# Comparing minibinder variants against a HigA2-like protein

The target is a HigA2-like helix-turn-helix domain-containing protein from Cyanophyceae.

Target sequence: MNQDINFCPGSGNIFEDLGFENADEMLAKAELTRQINLIIQQRQLTDEEISQLLSIEPSQVIELEKGKLLRFSTDDLIRFLKALGKDVEIVVKNTSSISGKLTVTDTESNVMVS

Starting binder sequence: SNKYVIIKIYIIKKKGLVEVIVLYEGRTIRVIAKSAKSEKVLEATVKLFFKFLGKIRVLVKIIEEN

Predicted starting complex, target first:
């Protein structure tokens, strides 16, 4: 029984497709959190080191590693990235849509620097 | 790389409950919750987002049951 014919392409935002409110914010937070966890893994940071570097409680470290997006604000996640040695740039553009979109990208994967 | 993973999601809306079934690479994740906005559904979604480094394409089917 093949049900693929009844599937619709998603919107490009999995949180919107699942019906989450503020889906653009949730997608942005998911990407920020993913980048934070990648740095933690690459540097092999312990939970204690994470707690100290980010000035958060051990229980919050667990929540961050599990990707509990509702436990952190976007401001929190930006602050964490800065504490981990990342610059964060916010670019505001005109939109041709009824309402604007929020996106987060990882420029290191897309840029060659000479 | 062009390593996007196709994820098929069934959202089955029952009276008072939502069942979310996620199919990816021959595997299945099933989550039952009071709503699609539950922390359970969110956690499952984020785990997939992390697993595939955000490189996912989603196909969605919504099923209403009464």
């Amino acid at each position: 029984m093949n049900q693929d014919i009844n599937f619709c392409p998603g919107s490009g935002n999995i949180f919107e497709d699942l019906g989450f409110e503020n889906a653009d914010e949730m997608l942005a937070k998911a990407e920020l959190t993913r980048q934070i966890n990648l740095i933690i893994q690459q540097r092999q940071l312990t939970d204690e080191e994470i707690s100290q570097l980010l000035s958060i409680e051990p229980s919050q470290v667990i929540e961050l590693e599990k990707g509990k997006l509702l436990r952190f604000s976007t401001d929190d996640l930006i602050r964490f990235l800065k504490a981990l040695g990342k610059d964060v740039e916010i670019v505001v553009k005109n939109t041709s849509s009824i309402s604007g979109k929020l996106t987060v990208t990882d420029t290191e994967s897309n840029v060659m620097v000479s | 790389s062009n390593k996007y993973v196709i994820i098929k999601i069934y959202i089955i809306k029952k009276k008072g409950l939502v069942e979310v079934i996620v199919l990816y690479e021959g595997r299945t994740i099933r989550v039952i919750a009071k709503s699609a906005k539950s922390e359970k559904v969110l956690e499952a979604t984020v785990k997939l987002f992390f697993k595939f480094l955000g490189k996912i394409r989603v196909l969605v089917k919504i099923i209403e049951e009464n």

Every structure and binding effect described here is computed rather than measured.

## 1. V46H

How does the starting design respond to V46H, in the binder's helix?

Prediction: The substitution is expected to hurt binding. V46 rests against the target's F15, G67 and L69, and with histidine the binder can no longer be placed reliably. A larger, polar ring probably suits this nonpolar patch poorly. The starting sequence remains the working design.

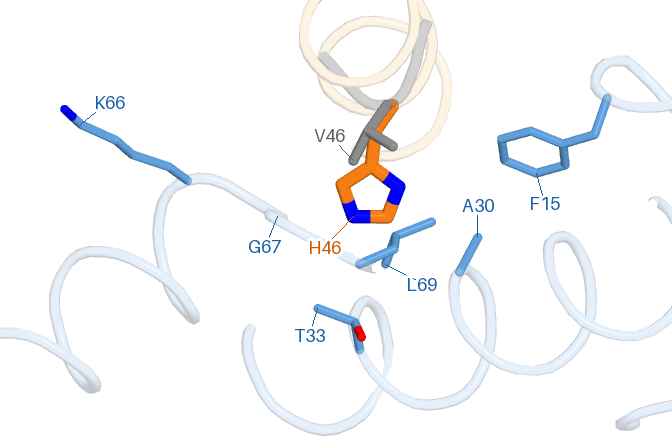
V46H, with the old side chain in gray, the new one in orange, and target residues including F15, G67 and L69 in blue. The close-ups each come from a single predicted structure, whose polar contacts are dashed; only those that persist from model to model count as bonds in the text.

## 2. F50H

One helical turn further along the binder, what does F50H do?

Prediction: Predicted binding is weaker. F50 lies against the target's T33, R34 and G67, while the histidine variant yields no trustworthy model of the complex. Histidine keeps a flat ring, so the site may depend on the larger, more hydrophobic face of phenylalanine. F50 stays.

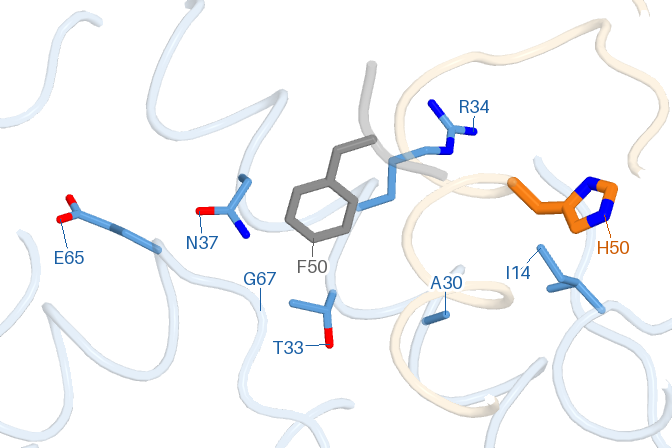
F50H, with the variant superimposed on the earlier design's pose, near target residues including T33, R34 and G67.

## 3. K37A/T45I

What follows from K37A/T45I, which alters a binder loop and the helix after it?

Prediction: The pair is predicted to be beneficial. A37 meets the target's G19 and F20, as lysine did. I45 keeps threonine's contacts with target I14 and L18, though not F15 in this model. Elsewhere, binder A36 gains a contact with target L18, binder I9 loses one, and binder V46 parts from target F15.

Isoleucine plausibly matches these hydrophobic neighbors better than threonine, but neither substitution is tested alone. Both enter the working design.

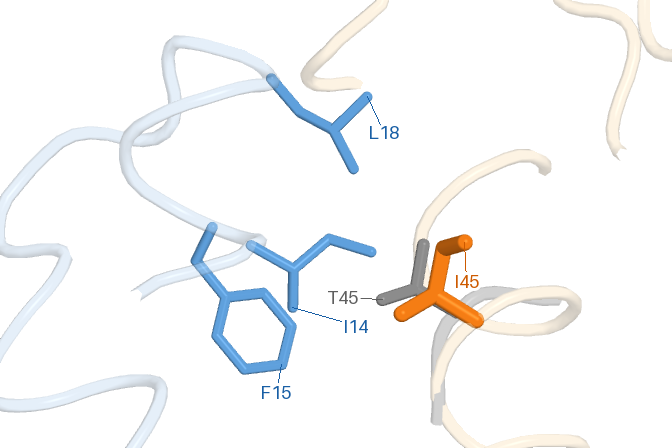
T45I beside the target's I14, F15 and L18.

## 4. K61I

How does K61I, on the binder's fourth strand, affect binding?

Prediction: Predicted affinity is far lower. In the starting model K61 lies along the target's N6 and F7, whereas the isoleucine candidate has no dependable bound arrangement. A long, flexible, charged side chain may suit this spot better than a branched hydrocarbon, though the cause is uncertain. K61 is retained.

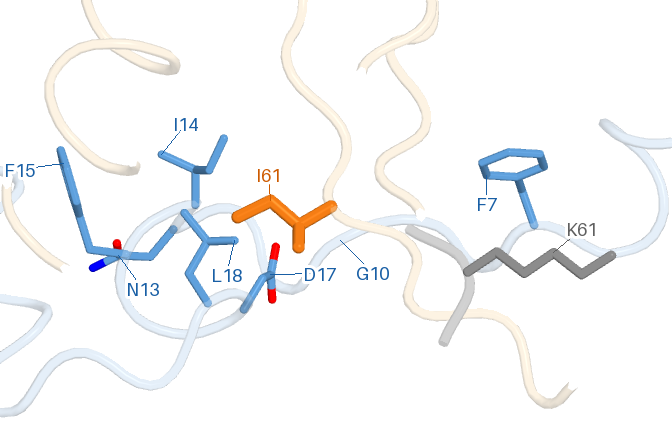
K61I, with the variant overlaid on the earlier design's pose, and target residues including F7, G10 and I14.

## 5. I11K/S38D

What happens when I11K/S38D puts charges on the binder's first strand and in the loop before its helix?

Prediction: The calculation disfavors this candidate. I11 only grazes the target's D17 and L18, and K11 forms a hydrogen bond to the D17 backbone. D38 loses serine's faint contact with target F20, and binder A37 separates from target G19. A charge near F20 may cost more than the new bond returns, although the two effects cannot be separated. Neither substitution is kept.

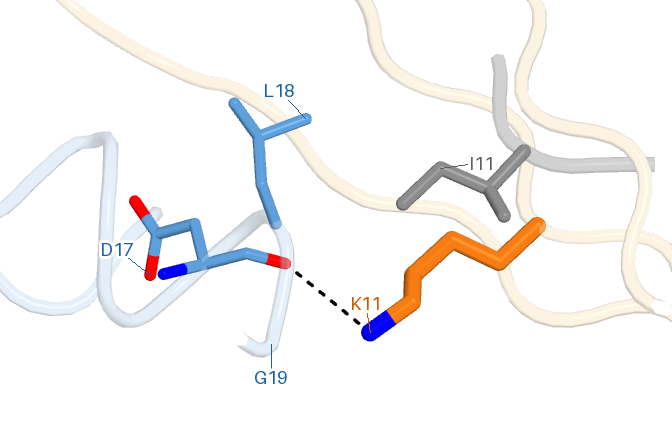
I11K with the target's D17, L18 and G19.

## 6. V58T

V58T exchanges a methyl group for a hydroxyl on the binder's fourth strand. What is the effect?

Prediction: Predicted binding is much stronger. Like valine, T58 makes a backbone hydrogen bond with the target's G10 and sits against its I14, but it also hydrogen-bonds to target D17. Threonine seems to serve both neighbors, preserving a branched, strand-friendly shape while giving the aspartate a polar partner. V58T joins the working design.

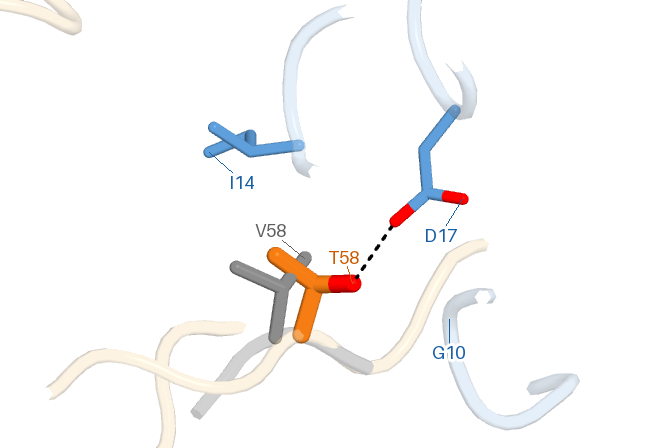
V58T among the target's G10, I14 and D17.

## 7. A37G/L42R

How does the binder fare with A37G/L42R, a glycine in the loop and an arginine in the helix?

Prediction: This pair is expected to hurt badly. L42 nestles among the target's F15, F20, M26, L69 and L70, and arginine loses F15 and L69. G37 only skims target L18 and F20, where alanine rested on F20. Binder E39 also loses its salt bridge to target R71, and binder V41 shifts from target L18 to F20.

Placing a charge in a hydrophobic cluster is a likely cause, though a more flexible loop could contribute. The working design is unchanged.

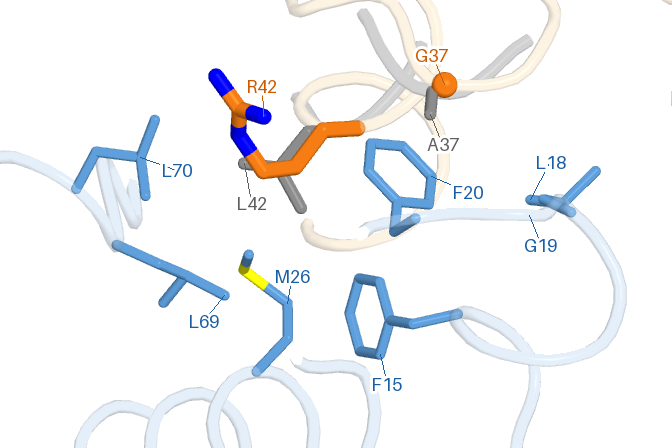
L42R and A37G, with target residues including F15, F20, M26, L69 and L70.

## 8. A37L

What does A37L, a larger hydrophobic residue at the same loop position, do on its own?

Prediction: Predicted affinity is lower. Leucine keeps the contact with target F20 and adds G19, but binder I45 loses contacts with target F15 and L18 that it has in the working design's current model. Extra bulk in the loop may disturb the seating of the helix. A37 stays.

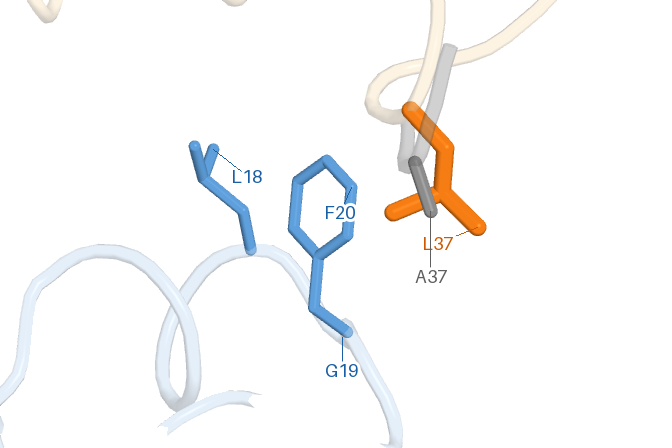
A37L next to the target's L18, G19 and F20.

## 9. S38M

At the next position in the binder's loop, what comes of S38M?

Prediction: The substitution is predicted to be strongly deleterious. Serine hardly reaches the target's F20. Methionine settles against it, while binder A37 loses its own F20 contact and binder E39 gains a salt bridge with target K68. The loop may be rearranging to accommodate methionine, but these contacts do not explain so large a penalty. S38 is kept.

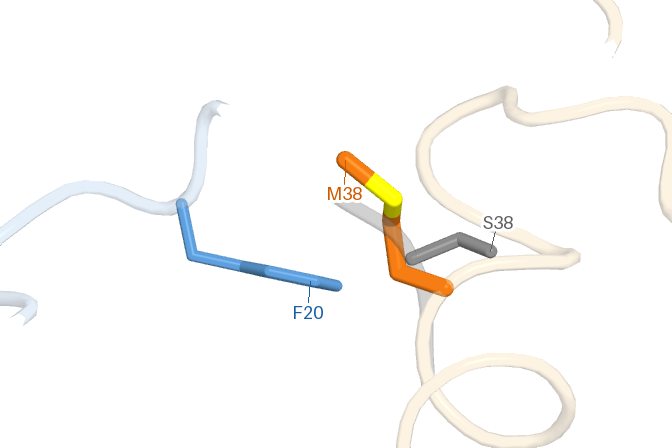
S38M and the target's F20.

## 10. G54Y

How does G54Y, in the loop after the binder's helix, compare with the working design?

Prediction: It is heavily disfavored by the calculation. G54 has a marginal contact with the target's R34, and tyrosine has an equally marginal one with target N110, so the contacts say little. Glycine can adopt backbone angles that strain other residues, and this loop may need that freedom. G54 remains.

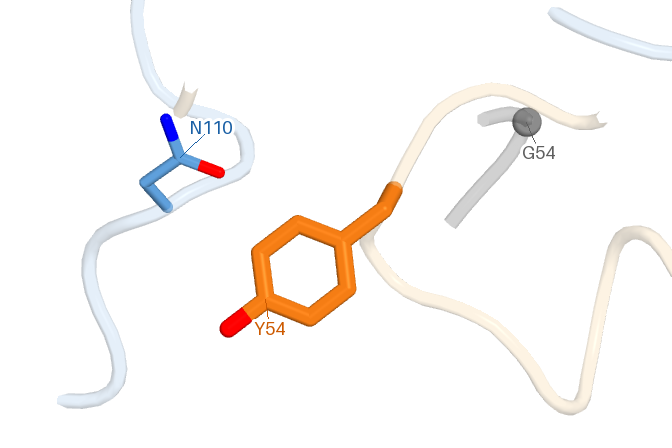
G54Y near the target's N110, with the old binder superimposed on the new pose.

## 11. V60S/K61R

What is the result of V60S/K61R, at adjacent positions on the binder's fourth strand?

Prediction: Predicted binding weakens. S60 preserves the backbone hydrogen bond with target C8, and R61 touches target N6 as well as the F7 that lysine contacts. No lost contact accounts for the result. Serine favors strands less than valine does, which could matter, but arginine may also be responsible. The pair is set aside.

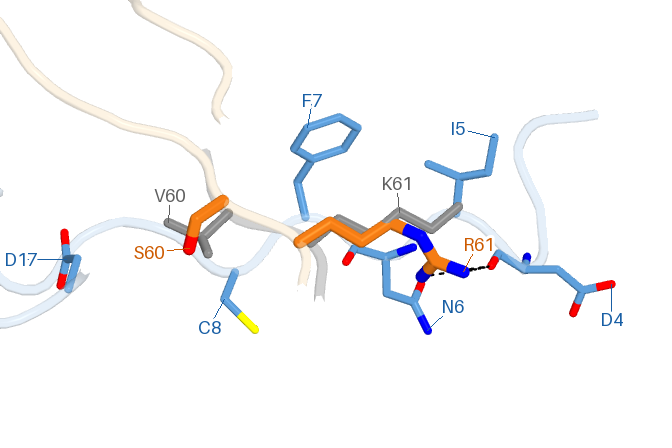
K61R and V60S, with target residues including N6, F7, C8 and D17.

## 12. V22F/L53N

V22F/L53N changes the binder's second strand and the loop after its helix. How does this candidate do?

Prediction: The pair is expected to help. V22 has no consistent contact with the target, whereas F22 reaches target L18. N53, like leucine, merely brushes target R34. Binder I11 also gains a contact with target L18, and binder I45 with target F20.

Fuller hydrophobic packing around L18 is a reasonable explanation, although V22F is not tested separately. Both substitutions are carried into the working design.

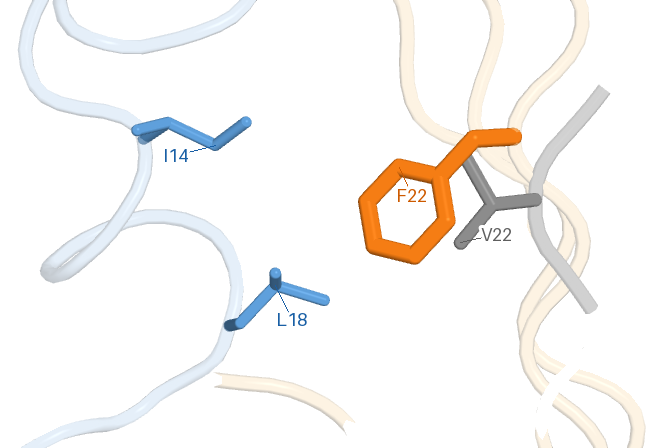
V22F with the target's I14 and L18.

## 13. S38V

Does S38V, a compact branched residue in the loop before the binder's helix, alter binding?

Prediction: Predicted affinity drops. Valine, like serine, makes only glancing contact with the target's F20, so the interface offers no clear reason. A small polar residue may better suit the loop's shape or its exposure to water. The working design keeps S38.

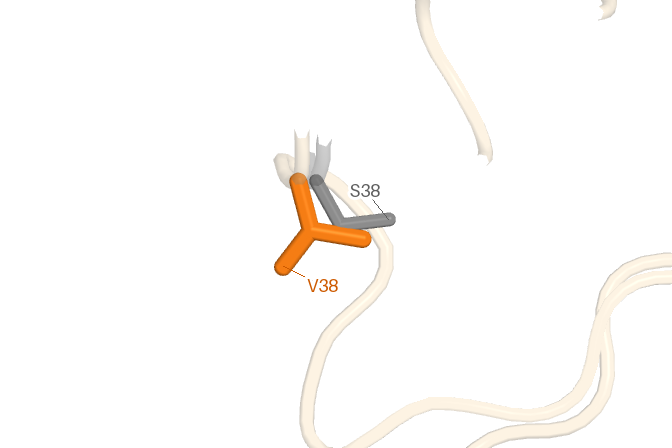
S38V, with no target residue near enough to be shown.

## 14. F49Y/T58I

What happens when F49Y/T58I adds a hydroxyl to the binder's helix and removes one from its fourth strand?

Prediction: The combination is predicted to be deleterious. Y49 retains phenylalanine's contacts with the target's L27, A30, E31 and R34 and adds a hydrogen bond to E31. I58 keeps the backbone bond to target G10 and the contact with I14, but loses the hydrogen bond to D17. Binder I56 leaves target I14, while binder L59 gains target P9.

Given candidate 6, the missing D17 bond is a plausible cause, and tyrosine's own effect remains unknown. Neither substitution is adopted.

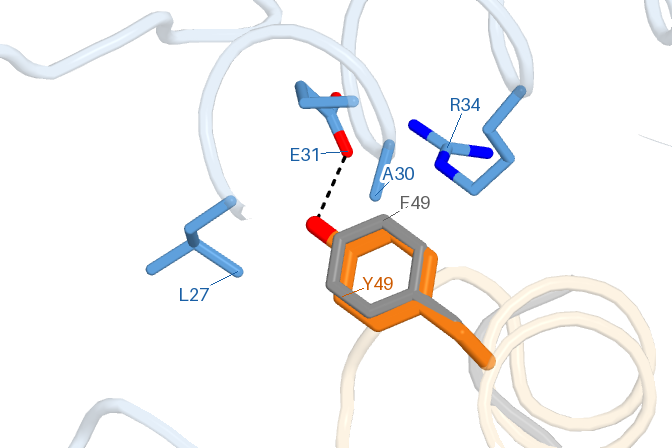
F49Y against the target's L27, A30, E31 and R34.

## 15. A37S/V60I

How does A37S/V60I, modestly enlarging a loop residue and a strand residue of the binder, turn out?

Prediction: The pair is predicted to be neutral. S37 meets the target's F20 as alanine does. I60 matches valine in its backbone bond to target C8 and its contact with target D17. Both positions appear to tolerate these conservative changes, though opposing effects could cancel. The working design stays as it is.

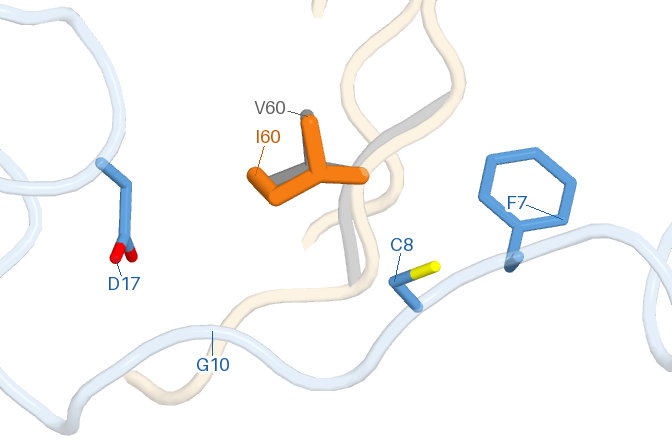
V60I near the target's F7, C8, G10 and D17.

## 16. N53Q

N53Q lengthens a binder loop side chain by one methylene group. What does that do?

Prediction: Predicted binding is about the same. Asparagine scarcely meets the target's R34, while glutamine reaches far enough to hydrogen-bond with it. The bond may only repay the cost of ordering two flexible side chains and displacing their water. N53 is retained.

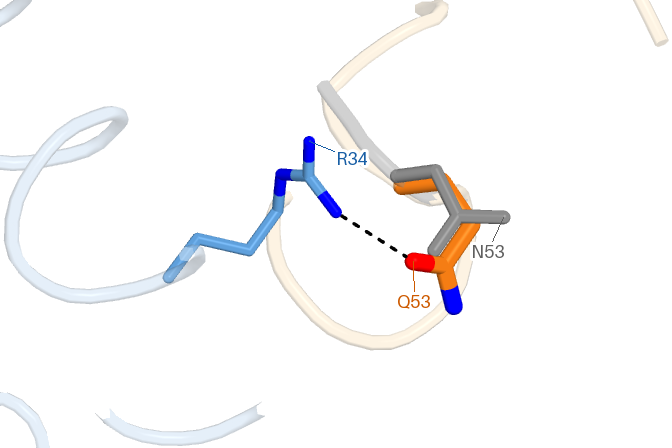
N53Q beside the target's R34.

## 17. A37N/S38F

What is the effect of A37N/S38F, placing an amide and an aromatic ring side by side in the binder's loop?

Prediction: Predicted affinity falls sharply. Binder N37 has no lasting target contact, giving up alanine's hold on target F20, and F38 now lies against that residue. This echoes S38M, where position 38 also takes over F20 at the expense of position 37. The exchange may distort the loop, but either substitution could contribute. Both are dropped.

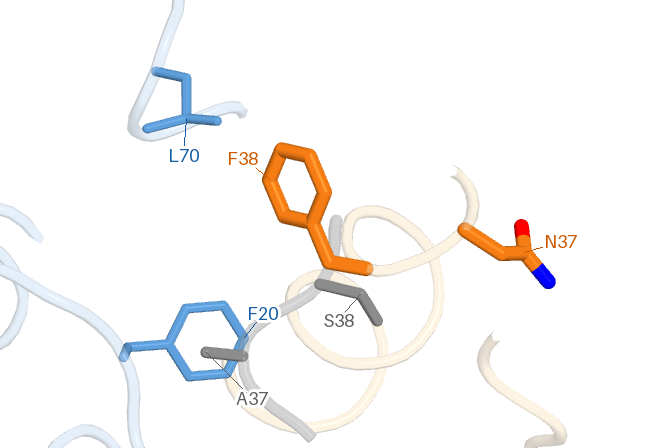
A37N and S38F with the target's F20 and L70, the old binder overlaid on the new pose.

## 18. A37Y/T58V

How does the binder respond to A37Y/T58V, with tyrosine in the loop and valine back on the fourth strand?

Prediction: The calculation strongly disfavors this candidate. Y37 keeps the contact with target F20 and adds a hydrogen bond to the backbone of target L18. V58 maintains the backbone bond to target G10 and touches I14 and D17, but cannot make threonine's hydrogen bond to D17. Reversing candidate 6 probably explains much of the loss, and bulk at position 37 may add to it. The working design is left unchanged.

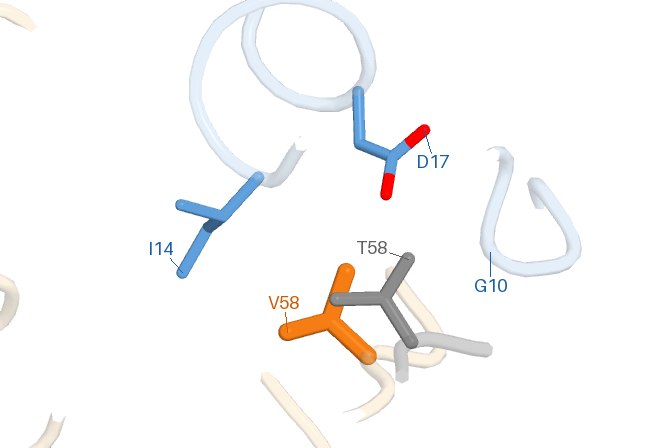
T58V beside the target's G10, I14 and D17.

## The resulting design

Candidate 12 is the best overall. It carries V22F/K37A/T45I/L53N/V58T, its predicted binding is far stronger than that of the start, and its interface is modelled with confidence.

Final binder sequence: SNKYVIIKIYIIKKKGLVEVIFLYEGRTIRVIAKSAASEKVLEAIVKLFFKFNGKIRTLVKIIEEN

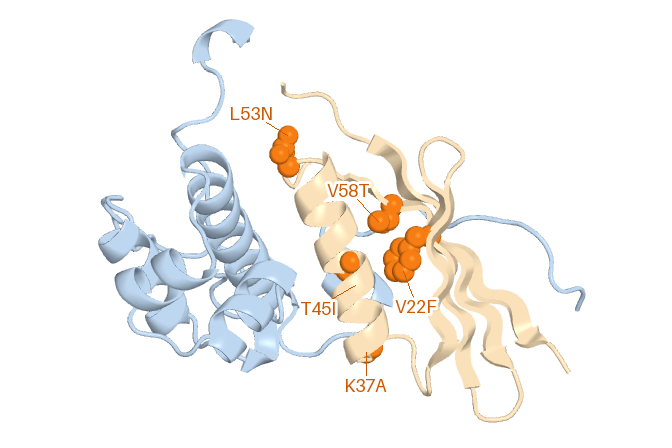
The whole final complex, with the target in pale blue, the binder in pale orange, and side chains that differ from the start as orange spheres.

## What this target wants from a binder

The predictions favor a helix with a hydrophobic face. Binder L42 and I45 cover the target's patch around F15 and F20, V46 fits against target G67 and L69, and the rings of F49 and F50 lie along the target helix bearing A30, T33 and R34. Binder E39 and E43 add salt bridges to target R71 and K68, though neither glutamate is varied. Nonpolar cover for target L18, supplied in part by binder F22 and I11, also accompanies stronger predicted binding.

The binder's fourth strand pairs through its backbone with target C8 and G10. The clearest computed preference is for threonine at binder position 58, which touches target I14 while hydrogen-bonding to D17. Valine or isoleucine appears acceptable at binder position 60, and lysine is favored at 61, beside target F7.

In the binder's loops, the predictions favor small residues at three positions: alanine or perhaps serine at 37, serine at 38, and glycine at 54. They argue against bulk at those sites, histidine at 46 or 50, isoleucine at 61 and, less certainly, arginine at 42. An added contact is not enough reason to keep a substitution, since several candidates gain a hydrogen bond or salt bridge while their predicted binding stays level or weakens.